User: The target is ureidoglycolate hydrolase: MENMKHTTTIMNLKAIEATAESFAEYGQVIQATDDRAEFGNEDAQLDLTNGIPRFYILHIENRPFEFSKITHHARVTQCLGSVDREAWYLGVAKASIVEGDEVNGGGGGRKLRSESGGHLYVAPNVDEIRAFKISGAKFVKLNKGTWHAGPLFRENARDFYNLELTNTNIVDHTCYNIGEENRVVFHIED

The starting minibinder is: IEANIGGRHIRLIIDLDDDDSFDEDEIEKAFEELIKQLKRNFKSISEEEIRKAFREEFFEFMRSR

Here is the predicted structure of the unmutated complex.
């Protein structure tokens, strides 16, 4: 009576340096511009219209340098950036929000309904998840629906600028537990 | 068990009962279940490639138990 019920796959993701080009499917990477530059396409293209913006510093302690859960926000272009210049990491996947009236399996998997937001999405594909390294004085803007895990870092504690809406984590917080659904944990390597 | 497959480094942690021993039919069945899980997770990698990457080490591991 043999039954291998609990195989956990640890998937080591080689981190991709975050640049405007490499991150384009997920959002933008924002870096310094000339003090006299006018607003343009290189600035974060934000949509904060679905609520009251909240811009604050997120203090994180004792977060494991791994992930098995991934989150998206459907109604805001969230921004994250390190308060210092040390490198940090982010797991991401392309947005998978879908249209339709019924919950069923589709081409990319079964349709799921967000309990907090009410919209439909398909589960992110494990083999499409990427890890990015954000180096230097940069922050990222996430497109609406982009899946993300992090901020991740090797230090014991870090601080991050976070831009979202006052109610994002109440009415727009869609989490997919890859560890439970797929038995996968992601580790990040340089 | 480790493999590099489809440009990915993958490590399997297999959770087994301490007192289990396995005959060849049981090992084969367990391998087929593992392949189903890996195919679900790695849709861009062919079944043939997945099987080739893990079969030898998996059987060696299970037989050494």

Model: All structures and binding changes here are computed rather than measured.

User: The first variant makes the binder swaps Ile1→Val, Arg8→Phe and Asp15→Tyr. Ile1 has no lasting contact. Arg8 touches target Met11 and Asp127, near Arg130, and Asp15 pairs backbones with target His6. What happens?

Model: Predicted binding is stronger, making this the running best. Phe8 rests against target Met11, Leu13 and Asp127, Tyr15 extends the backbone pairing to target Lys5, and Val1 stays clear. Replacing a positive charge near Arg130 with a hydrophobic ring may help, though no swap is isolated.

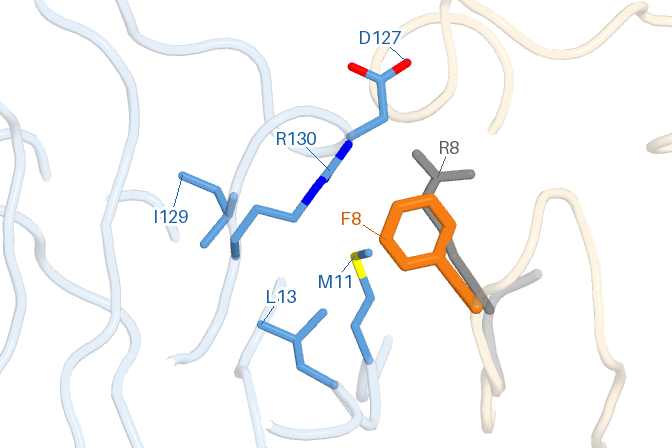
Arg8→Phe, old side chain gray and new orange, with target Met11, Leu13, Asp127 and Arg130 in blue. Throughout, dashed lines are the polar contacts of just the one model drawn; the discussion ignores those that don't recur across predictions.

User: What about Leu12→His? This strand residue lies against target Thr7 and Thr9.

Model: It is a predicted loss, so Leu12 stays. The variant cannot be placed reliably, leaving its contacts unknown. A polar ring may fit poorly where leucine packed.

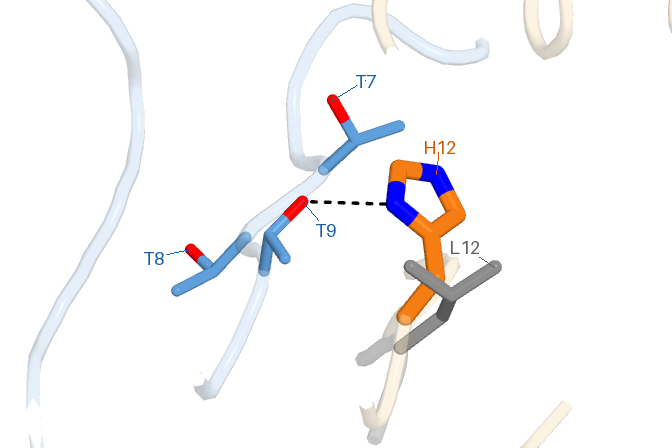
Leu12→His beside target Thr7, Thr8 and Thr9.

User: And His9→Asn, Tyr15→Glu and Gln37→Arg? His9 pairs with target Asn12, Tyr15 with Lys5 and His6, and Gln37 hydrogen-bonds to the target's Thr7 backbone.

Model: Predicted binding is about unchanged, and the running best stands. Asn9 adds a hydrogen bond to target Asn12, while Glu15 keeps only the His6 pairing. Arg37 reaches the target's Met4 backbone but sits against its like-charged Arg183. Gains and costs may cancel.

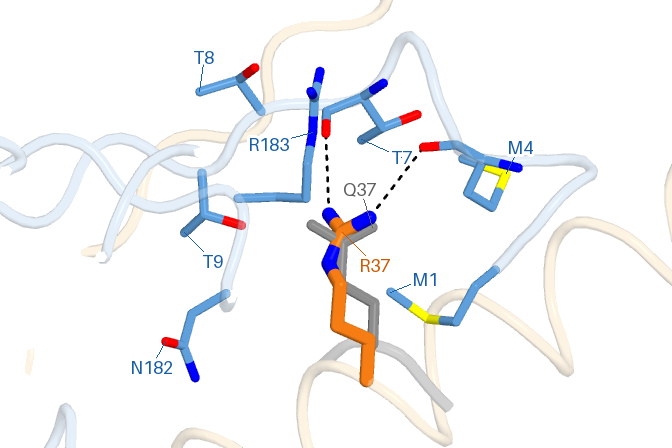
Gln37→Arg near target Met4, Thr7 and Arg183.

User: How do Asp20→Glu, Glu33→Asp and Gln37→Leu fare? Only Gln37, on the first helix, has a steady contact, with target Thr7.

Model: They are computed to be unfavorable and are dropped. Glu20 stays clear, Asp33 grazes the target's N-terminus, and Leu37 only brushes target Asn182. Leucine's side chain cannot hydrogen-bond, and binder Leu12 and Leu34 also leave Thr7, so loosening there is a plausible cause.

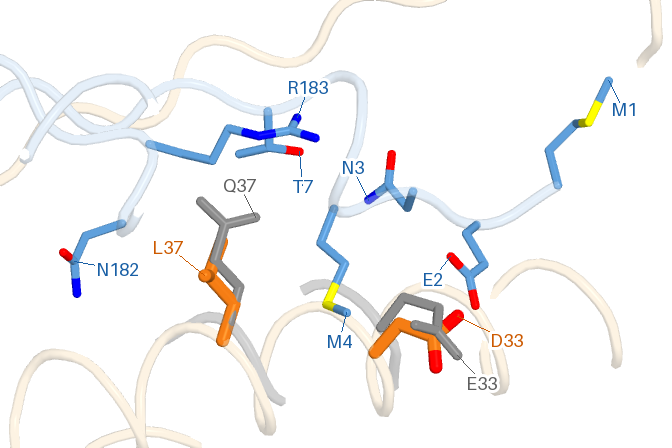
Gln37→Leu and Glu33→Asp near target Asn3, Thr7 and Asn182.

User: Consider Tyr15→Asp, Phe22→Met and Phe42→Ile. Tyr15 lies on target His6, while loop residues Phe22 and Phe42 touch target Asn3 and Met11, respectively.

Model: This is a predicted gain, and all three carry forward. Asp15 keeps only the His6 backbone pairing, Met22 has no regular partner, and Ile42 still meets Met11. The contacts, mostly reduced, do not explain the gain.

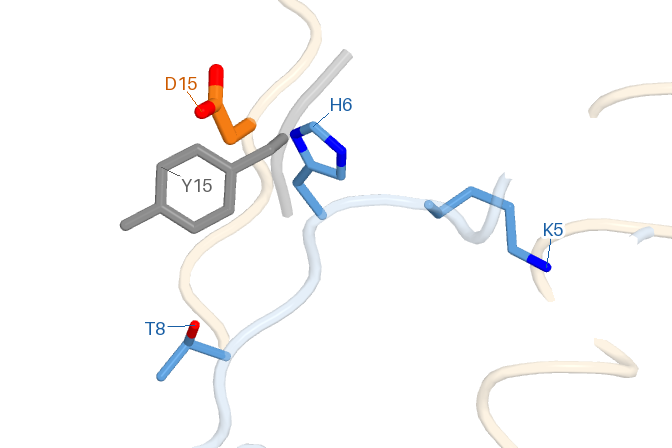
Tyr15→Asp beside target Lys5, His6 and Thr8.

User: What of Phe8→Met, Lys29→Asn and Lys43→Leu? Phe8 covers target Met11, Leu13 and Asp127, Lys29 is unengaged, and Lys43 hydrogen-bonds to target Asn125 and Asp127.

Model: Predicted binding is much weaker, so none is kept. Met8 merely skims target Met11 and Asn12, Asn29 remains unengaged, and Leu43 retains only the backbone bond to Asp127. Losing the ring's broad surface, the Asn125 bond or both could be responsible.

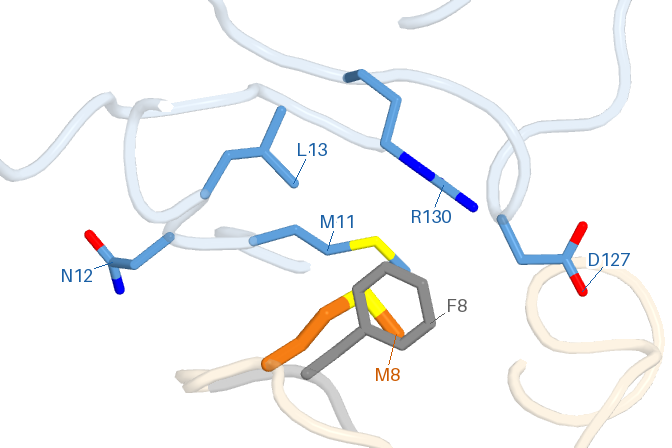
Phe8→Met near target Met11, Leu13 and Asp127.

User: And Arg11→Asn with Ala30→Leu? Arg11 pairs with and leans on target Ile10; Ala30 has no stable contact.

Model: The pair is predicted to strengthen binding and joins the running best. Asn11 preserves the backbone pairing, Leu30 reaches target Asn3, and binder Asp15 and Leu16 gain contacts with target His6. The larger helix residue may help hold the target's N-terminal stretch, but either swap could contribute.

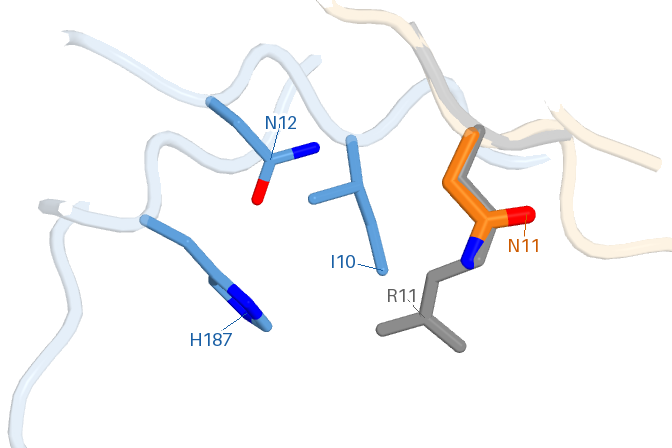
Arg11→Asn beside target Ile10 and Asn12.

User: How about His9→Asn, Asp15→Glu and Gln37→Lys? His9 now hydrogen-bonds to target Asn12 and Glu189, Asp15 to His6, and Gln37 rests against target Met4 and Arg183.

Model: A large predicted loss rules them out. Asn9 keeps Asn12 but loses Glu189, and Glu15 pairs with His6 while binder Leu16 lets go of it. Lys37 bonds to target Thr7 and Thr9, which apparently cannot offset the losses at both ends of the strand.

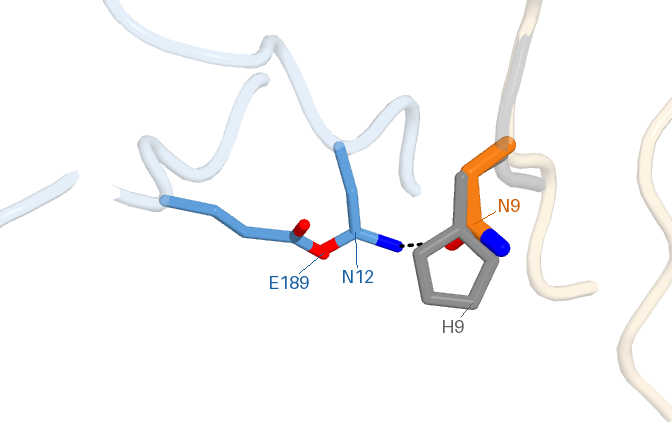
His9→Asn near target Asn12 and Glu189.

User: What does Asp15→Tyr do alone? Asp15 holds target His6 through backbone hydrogen bonds.

Model: It is predicted to weaken binding, so Asp15 stays. Tyr15 lies against His6, but a hydrogen bond and binder Leu16's contact there disappear, perhaps outweighing the ring's packing. The first variant's predicted gain may therefore have come despite this tyrosine.

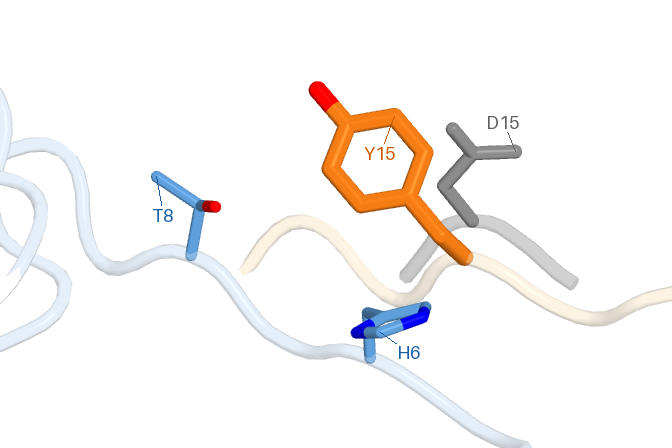
Asp15→Tyr beside target His6 and Thr8.

User: Next are Lys29→Gln, Asn41→Asp and Ile42→Val. Lys29 grazes target Asn3, Asn41 touches target Val126 and hydrogen-bonds to Asn182, and Ile42 meets target Met11.

Model: These are computed to be strongly unfavorable and are discarded. No trustworthy pose emerges, so any reason is tentative. Aspartate lacks the amide hydrogens that asparagine can donate to Asn182, and valine has less reach toward Met11.

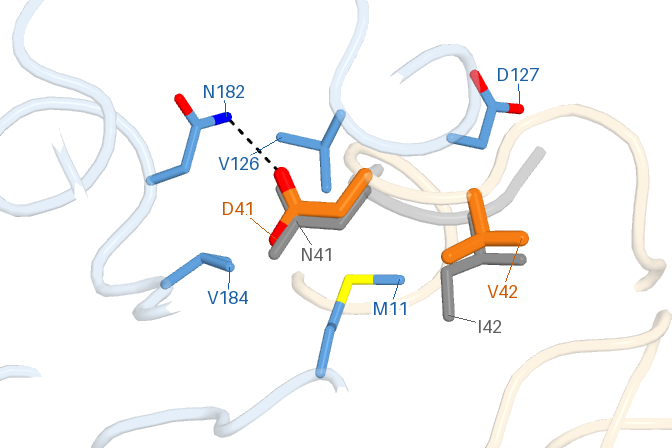
Asn41→Asp and Ile42→Val near target Met11, Val126 and Asn182.

User: And Glu33→Asp by itself? Glu33 only brushes target Met1, Asn3 and Met4.

Model: That gives a predicted gain and a new running best. Asp33 forms a salt bridge with target Arg183, suggesting that the shorter side chain places its charge better. Binder Ile10 and Asn11 also gain strand contacts. The earlier loss involving Asp33 thus more likely came from the accompanying swaps.

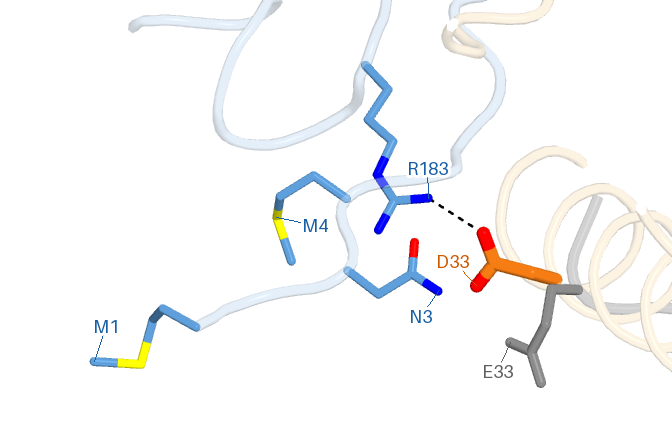
Glu33→Asp near target Met1, Asn3, Met4 and Arg183.

User: What about Asn11→Tyr? Asn11 pairs with and touches target Ile10, and hydrogen-bonds to target Asn12.

Model: Predicted binding is weaker, and Asn11 remains. Tyr11 lies across both residues without the Asn12 hydrogen bond, and binder His9 loses bonds to target Asn12 and Glu189. The bulky ring seems to disturb this polar network.

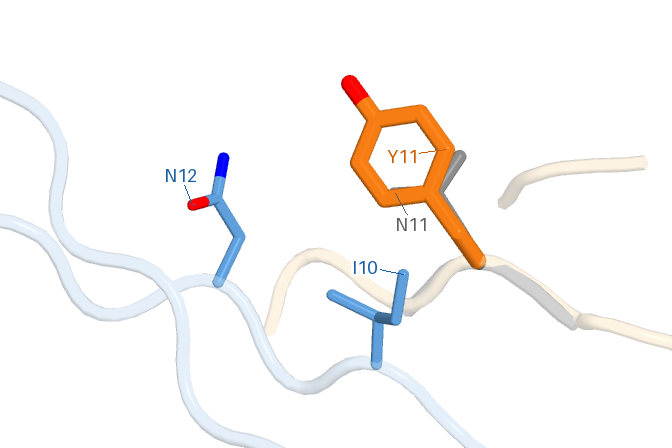
Asn11→Tyr beside target Ile10 and Asn12.

User: How does Asp15→His fare? Asp15 now only pairs backbones with target His6.

Model: It is computed to be favorable and is kept. His15 retains the pairing, nestles against target His6 and Thr7, and hydrogen-bonds to Thr8. Combining packing with that bond may distinguish it from tyrosine. The gain comes even though binder Asp33 loses its salt bridge.

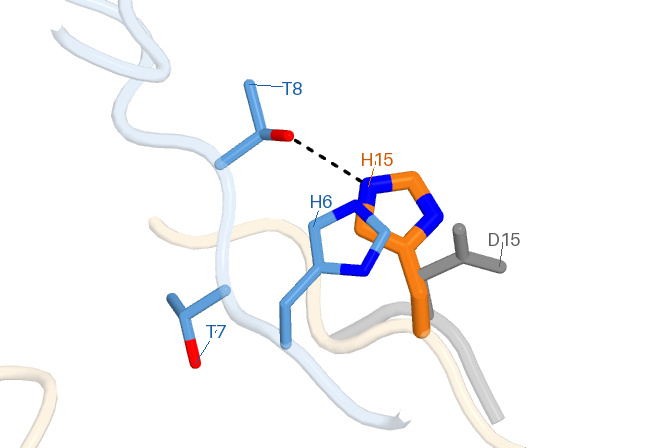
Asp15→His beside target His6, Thr7 and Thr8.

User: Consider His9→Asn, His15→Glu and Leu16→Val. His9 engages target Asn12 and Glu189, His15 spans target His6 to Thr8, and Leu16 touches target Lys5.

Model: The predicted loss is large, so the running best holds. Val16 still meets Lys5, but Asn9 loses Glu189, and Glu15 scarcely reaches His6 and Thr8, its backbone pairing gone. Removing both histidines probably loosens the strand, though their shares cannot be separated.

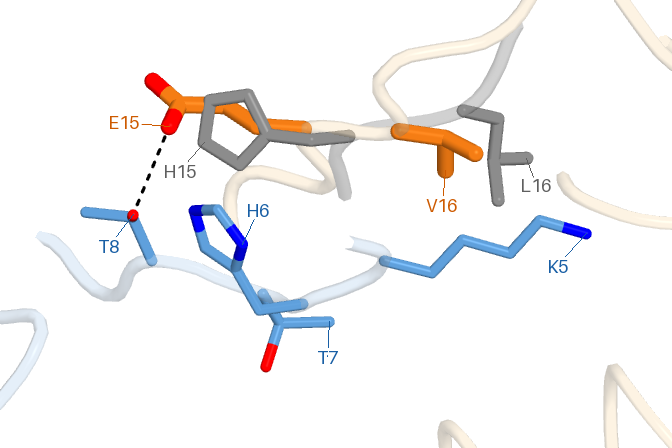
His15→Glu and Leu16→Val along target Lys5 to Thr8.

User: And Leu16→Trp, Asp20→Tyr and Leu30→His? Both leucines touch target Lys5, Leu30 also meets His6, and loop residue Asp20 forms a salt bridge with Lys5.

Model: They are predicted to weaken binding and are set aside. Trp16 just grazes target Met4, Tyr20 disengages, and His30 hardly reaches Lys5. That lysine probably prefers aliphatic packing along its chain and an acid at its tip.

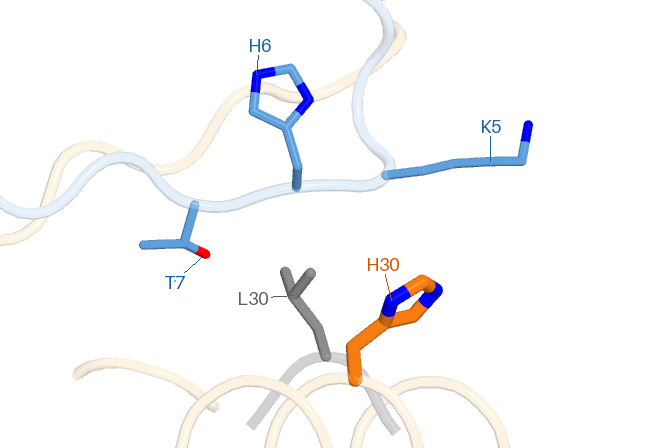
Leu30→His near target Lys5, His6 and Thr7.

User: Which design is best overall?

Model: The one completed by Asp15→His, with a confidently modelled interface and much stronger predicted binding than the start: VEANIGGFHINLIIHLDDDDSMDEDEIEKLFEDLIKQLKRNIKSISEEEIRKAFREEFFEFMRSR

It carries Ile1→Val, Arg8→Phe, Arg11→Asn, Asp15→His, Phe22→Met, Ala30→Leu, Glu33→Asp and Phe42→Ile.

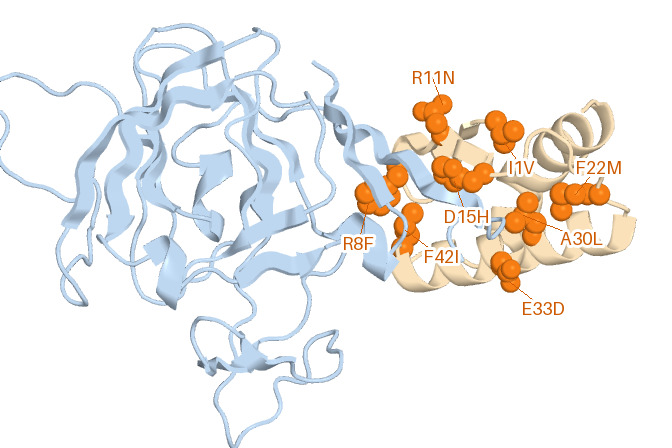
The final complex, target pale blue and binder pale orange, with side chains changed from the start as orange spheres.

User: What does this target want from a binder?

Model: The predictions favor a strand whose positions 9, 11, 13 and 15 pair with target Asn12, Ile10, Thr8 and His6. Single swaps support a small polar Asn11, a hydrophobic Leu12, a His15 that both packs and hydrogen-bonds, and a short acidic Asp33 on the helix.

Combined swaps suggest, less firmly, an aromatic Phe8 and hydrophobic Ile42 around target Met11, and Leu16, Leu30 and acidic Asp20 around target Lys5. They also favor hydrogen-bonding side chains at binder His9, Gln37, Asn41 and Lys43, facing target Glu189, Thr7, Asn182 and Asn125, respectively.

The predictions argue against tyrosine at binder position 11 or 15, histidine at 12, and combinations that strip away Phe8's ring, Asn41's amide or His9's bond to target Glu189.